# A nanobody against an Acidobacteriota S4 domain protein

A tryptophan on one of the target's strands stood out at this site, with framework and loop residues of the starting nanobody gathered around it. The target was an RNA-binding S4 domain-containing protein from Acidobacteriota, possibly a single domain of it. All structures and binding effects here were computed, and none was tested experimentally.

Target: MRLDLFLKKTHLVKRRELARELCDEGMVRVDGTPRKASFEVKPDMELEFPLYNRIIRAQVLNLPEGTVARGDQWTYIEILEEKWAPMDDGSVSDPMLPRPKSPTFH

Starting nanobody: QVQLVESGGGLVQAGDSLRLSCAASGRTDRLILMGWFRQAPGKERERVASISLLDGSIDYADSVKGRFTISRDNAKRTLYLQMNTLKPEDTAVYYCAAIDKGYSGYWGQGTQVTVSS

Modelled complex:
Amino acid sequence: MRLDLFLKKTHLVKRRELARELCDEGMVRVDGTPRKASFEVKPDMELEFPLYNRIIRAQVLNLPEGTVARGDQWTYIEILEEKWAPMDDGSVSDPMLPRPKSPTFH
Amino acid sequence: QVQLVESGGGLVQAGDSLRLSCAASGRTDRLILMGWFRQAPGKERERVASISLLDGSIDYADSVKGRFTISRDNAKRTLYLQMNTLKPEDTAVYYCAAIDKGYSGYWGQGTQVTVSS
């Protein structure tokens, strides 16, 4: 599946034209390498791309064959890391989705 | 490739306002994300506010919502943080940060903000 189409079908980018633009500007990486909009995405590849005010690193789980309902995109992609800014000593954390909130006290 | 220089920190009283500035120089045309972090003594560095230069989306830490405002002057390549109704718990070193299209990250050296009772 084309990289721009994957980003559009999974609702990670609102419009395919925007997805193409991000790819052509070198802002979408596949397995650490910037790729063009026409690049073929396969399961187990790792994507890195801007989403809202974060940089997302995510793994492709599967390729959609039809329309993907909002909320179902997580069947096809798993978030591995959310970057807000450069990590410093690993002390910065900013969870994107609901997670267990069990702070460890020091 | 990008340098960030913060200014505007200082010592103020609780309830006061303060405006931080971050001057960006170098290849600033490649920046895609900017924001403010802070670190209080003995605590982890935390996000305060962020802005996407791609779509303009803004996010704030819950502790500062309604009191702090992030903004940017594109003509001057400057990021701002307007801090209103300051509290002693806002005392920290405040850092400007940016990420470029190549996913390189940049930090300023920080500016001290001290809020006394």

Positions are numbered sequentially along each chain, without an antibody numbering scheme.

## The P50 to I55 stretch and the W84 strand

The first variant changed L to M at position 33 in CDR1 and D to W at position 55 in CDR2. What followed was a predicted gain in binding. The methionine added target P50 to leucine's contacts. Where aspartate had only grazed target Y52, tryptophan covered L18, L22, P50, L51 and Y52, plausibly burying a hydrophobic patch. The pose shifted, and binder S50 and S57 gained hydrogen bonds to target N53. This became the working design.

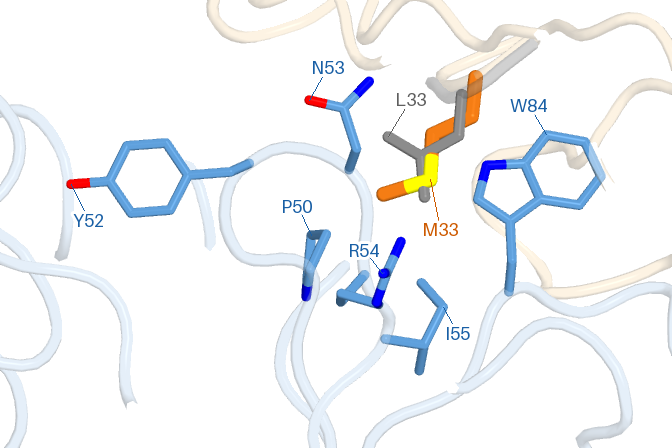
L to M at position 33 near target P50, N53, R54 and I55, with the old side chain gray, the new one orange and target residues blue. The close-ups each come from a single predicted structure, whose polar contacts are dashed; the text counts only contacts that most of the models share.

With S to R at position 57 in CDR2 and I to V at position 99 in CDR3, predicted binding got worse. Arginine lay against target Y52 and kept the backbone hydrogen bond to N53, but lost serine's side-chain bond. The shorter valine traded target W84 for P86. Either loss could have mattered.

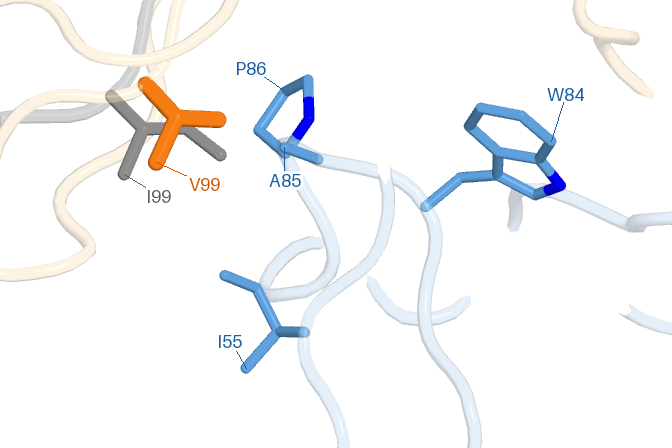
I to V at position 99 near target W84, A85 and P86.

Given G to D at position 35 in CDR1 and I to T at position 99, the binder was expected to bind far less readily. No reliable pose emerged. Both positions had faced target W84, so polar groups may have been unwelcome there.

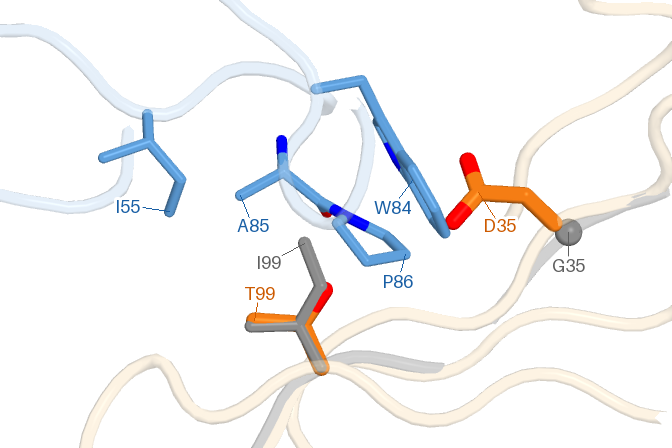
G to D at position 35 and I to T at position 99, laid onto the earlier pose near target W84, A85 and P86.

Changing Y to W at position 103 and G to P at position 105, both in CDR3, yielded a weaker modeled grip. Tryptophan still rested on target R29, E48 and I55, but lost tyrosine's hydrogen bonds to the M27 and F49 backbone, suggesting that the hydroxyl mattered. Proline, like glycine, only brushed target P86.

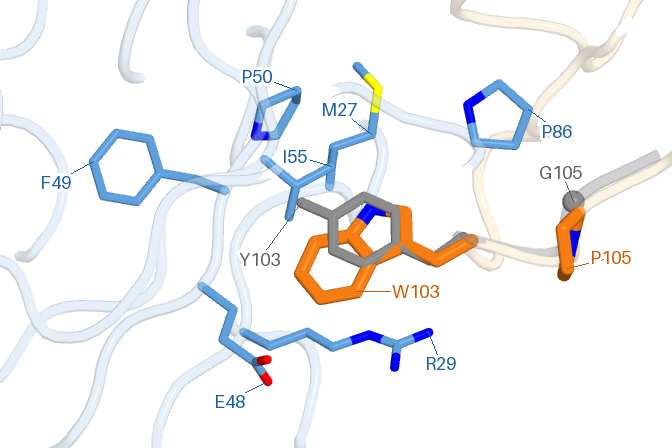
Y to W at position 103 and G to P at position 105 near target M27, R29, E48, F49 and P86.

The next changes were I to V at position 51 in CDR2 and A to P at position 97 in CDR3, with essentially no net effect on predicted binding. Position 51 remained marginal to target N53, while proline kept alanine's contact with target P86 but not W84. Neither change was kept.

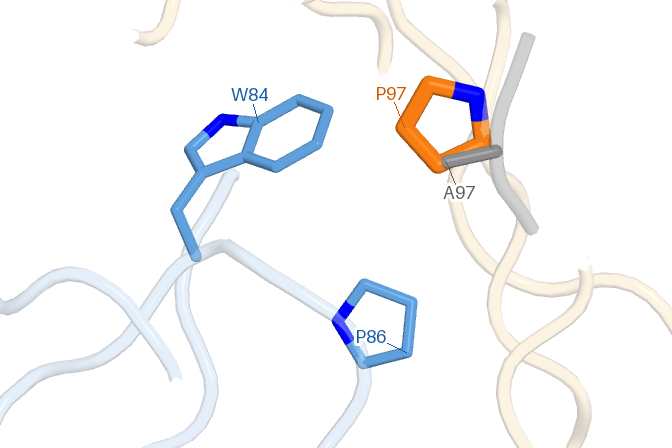
A to P at position 97 near target W84 and P86.

For G to R at position 35 with S to G at position 57, computed binding got much worse. The complex could not be modeled confidently. A long, charged side chain may have fitted poorly beside target W84, and glycine lacked serine's hydroxyl for bonding to target N53.

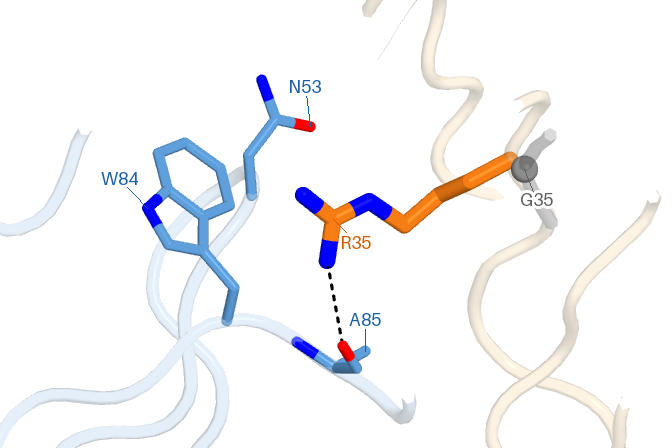
G to R at position 35 near target N53, W84 and A85.

## CDR1 and CDR2 around target M27 and N53

Carrying M to I at position 33 and L to I at position 54 in CDR2, the binder was predicted to bind more readily. Binder I33 kept target N53 and R54 but left P50 and I55, while binder I54 met target M27 and P50 as leucine had. These contacts did not explain the gain, although framework W107 picked up a hydrogen bond to the target's P86 backbone. Both changes entered the working design.

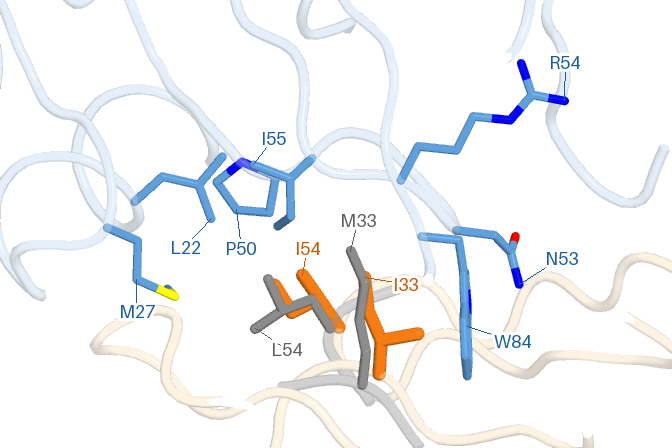
M to I at position 33 and L to I at position 54 near target M27, P50, N53 and R54.

I to Y at position 32 in CDR1, with I to M at position 33, gave a looser predicted hold. Tyrosine reached beyond isoleucine's contact with target P50 to M27, I55 and the R54 backbone, and methionine exchanged target R54 for W84. Binder R30 gained a salt bridge to target E25, but binder S52 lost target Y52 and binder I54 lost P50. The CDR2 losses may have outweighed the gains.

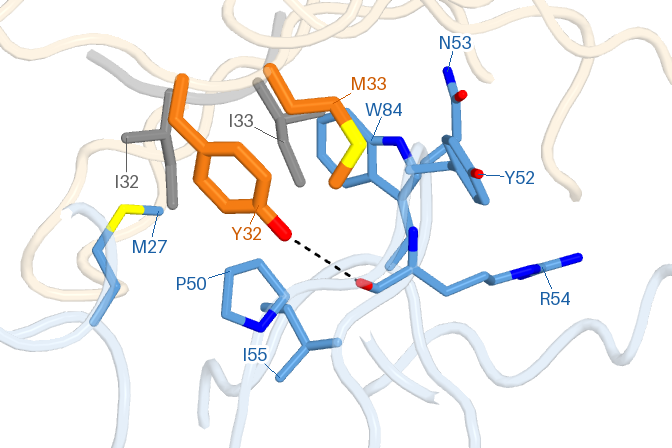
I to Y at position 32 and I to M at position 33 near target M27, P50, N53, R54 and W84.

The binder was next changed in CDR2, by S to F at position 52 and S to L at position 57. Predicted binding was severely impaired, and no dependable pose was found. The serines had hydrogen-bonded to the target's Y52 backbone and to N53, which these bulky, nonpolar side chains could not do.

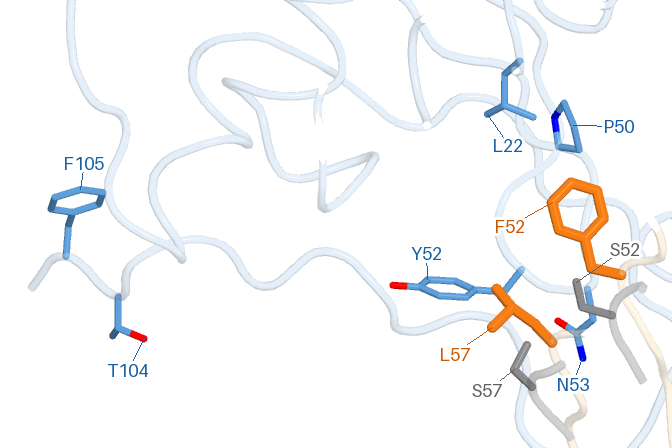
S to F at position 52 and S to L at position 57 near target Y52 and N53.

When G to P at position 35 accompanied S to L at position 57, modeled binding fell sharply. Glycine had made no steady contact, and proline only skimmed target W84. Leucine leaned on target Y52 but lost the hydrogen bonds to N53. A new salt bridge from binder R45 to target D88 apparently did not compensate.

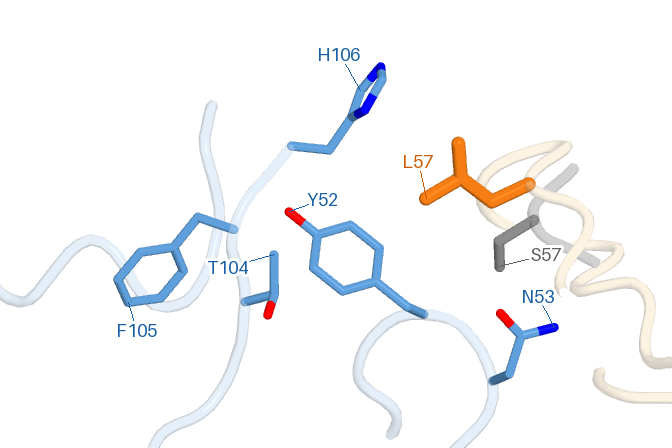
S to L at position 57 near target Y52 and N53.

With S to D at position 57 and Y to L at position 103, the binder was expected to engage far less readily. The pose moved, and aspartate touched target Y52 without bonding to N53. Leucine retained target E48 and I55, but lost R29 and tyrosine's hydrogen bonds to the M27, E48 and F49 backbone. Both polar anchors were gone, a likely cause.

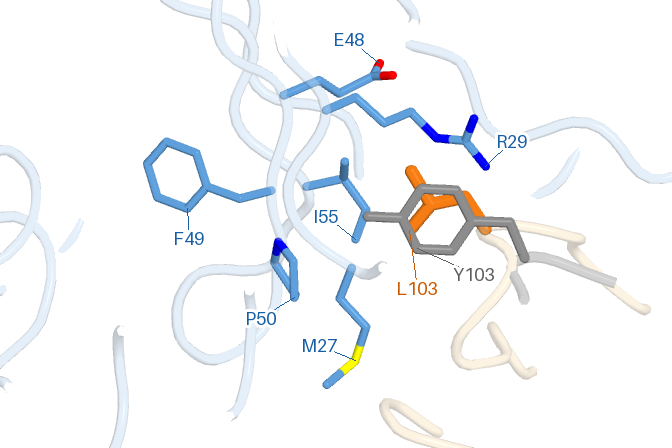
Y to L at position 103 near target M27, R29, E48, F49 and I55.

## From target E25 across to P86

I to Y at position 32, paired with G to M at position 35, yielded a much firmer predicted grip. In a shifted pose, tyrosine added target M27 to the existing P50 contact and hydrogen-bonded to the backbone of L51, Y52 and R54. Methionine reached target P86 from a previously idle position, and binder R30 bonded to E25. The same tyrosine had appeared in a weaker variant, so its value seemed to depend on accompanying changes. This pair joined the working design.

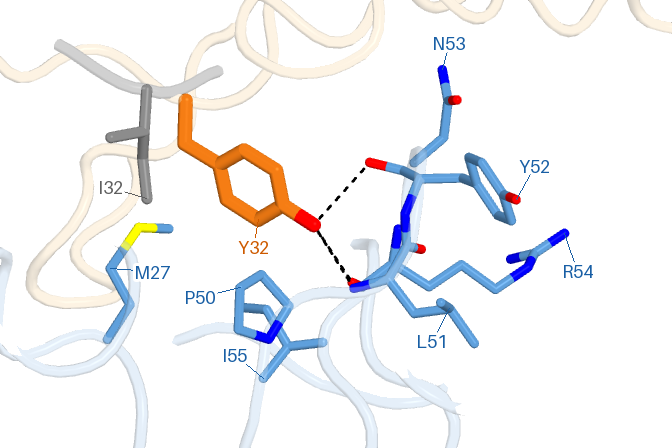
I to Y at position 32 near target M27, P50, L51, Y52 and R54.

The following changes were R to K at position 30 in CDR1 and I to M at position 99. The result was a large computed impairment. Lysine, despite its charge, lost arginine's salt bridge and hydrogen bond to target E25. Methionine kept target P86 but lost W84 and V92. The pose shifted and binder Y32 lost its bonds to the target backbone, so the damage appeared to spread.

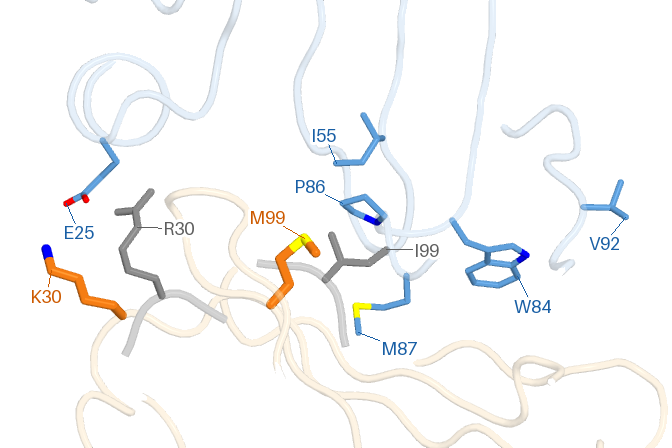
R to K at position 30 and I to M at position 99 near target E25, W84, P86 and V92.

As for I to T at position 58 in CDR2 with Y to P at position 103, predicted binding got far worse. No trustworthy pose resulted. Isoleucine had scarcely met target N53, whereas tyrosine had bonded to the target's M27 backbone and covered E48 and I55, making its loss the likelier cause.

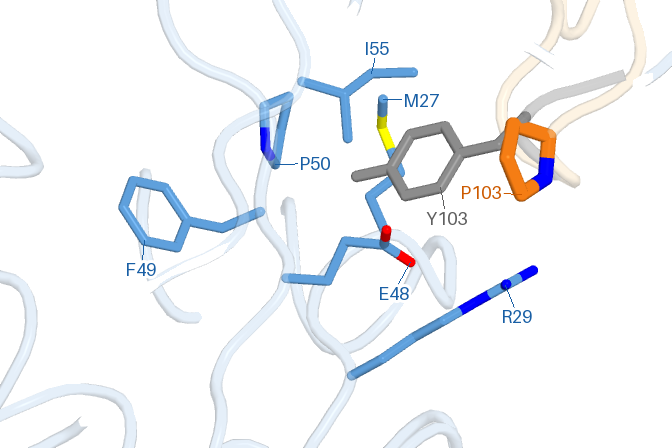
Y to P at position 103, laid onto the earlier pose near target M27, E48 and I55.

## CDR2 and target Y52

Bearing S to L at position 52 and W to N at position 55, the binder was modeled to bind much less readily. Leucine lost serine's bond to the target's Y52 backbone and met L18 instead. Asparagine left tryptophan's hydrophobic patch and hydrogen-bonded to target E21. In the altered pose, binder R30 also released target E25, suggesting that CDR2 had helped position the whole binder.

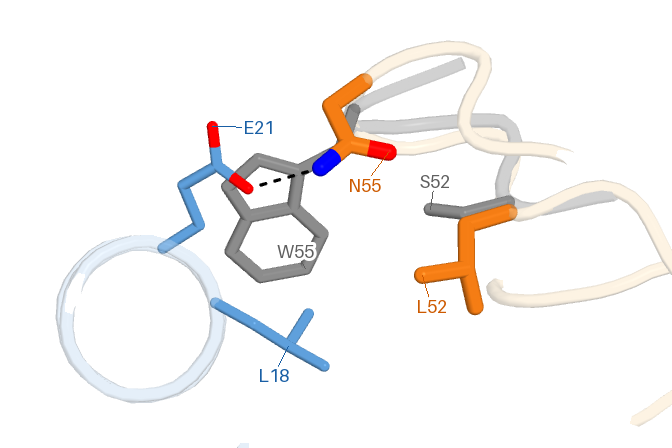
S to L at position 52 and W to N at position 55, with the old binder laid onto the new pose near target L18 and E21.

S to P at position 52, with S to T at position 104 in CDR3, produced a far weaker predicted hold. The pose was too uncertain to read. Proline removed the hydroxyl available to the target's Y52 backbone and may have distorted CDR2. The serine at binder position 104 had made only glancing contact with target G90 and V92.

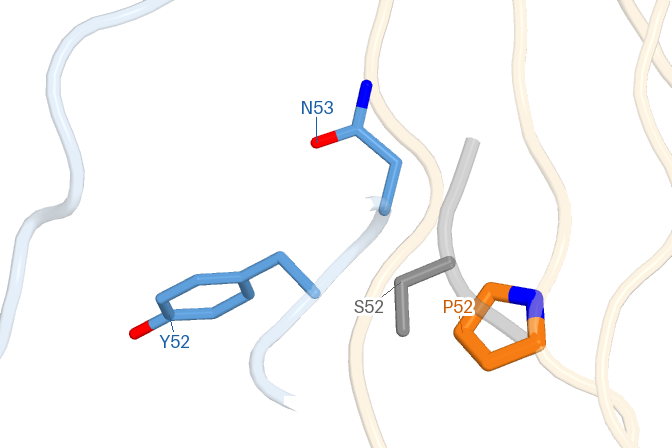
S to P at position 52 near target Y52 and N53.

## What the target wants

The best design carried Y32, I33, M35, I54 and W55, and its predicted binding far exceeded that of the start, with a confidently modeled interface.

Final nanobody: QVQLVESGGGLVQAGDSLRLSCAASGRTDRLYIMMWFRQAPGKERERVASISLIWGSIDYADSVKGRFTISRDNAKRTLYLQMNTLKPEDTAVYYCAAIDKGYSGYWGQGTQVTVSS

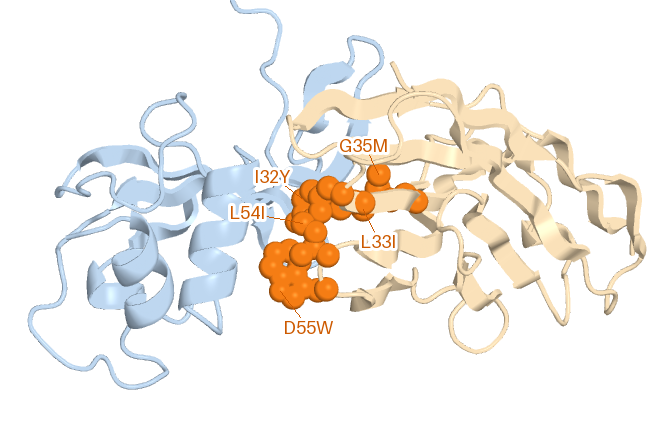
The final complex, with the target pale blue, the binder pale orange and side chains that differ from the start as orange spheres.

Every variant combined two changes, so preferences at single positions remain inferences. The predictions favored hydrophobic cover on two surfaces: binder W55 over target L18, L22 and P50 to Y52, and binder M35, F37 and I99 around target W84 and P86. Isoleucines at binder positions 33 and 54 suited target N53 and M27, respectively.

They also favored precise polar contacts: small serines at binder positions 52 and 57 for target Y52 and N53, arginine at 30 for target E25, and tyrosines reaching the target backbone from 103 and, alongside M35, from 32.

The predictions argued against charge or proline at binder position 35, and against a small polar residue at 55. Every variant that replaced binder S52, S57, I99 or Y103 was predicted to bind worse, even when the substitution was conservative.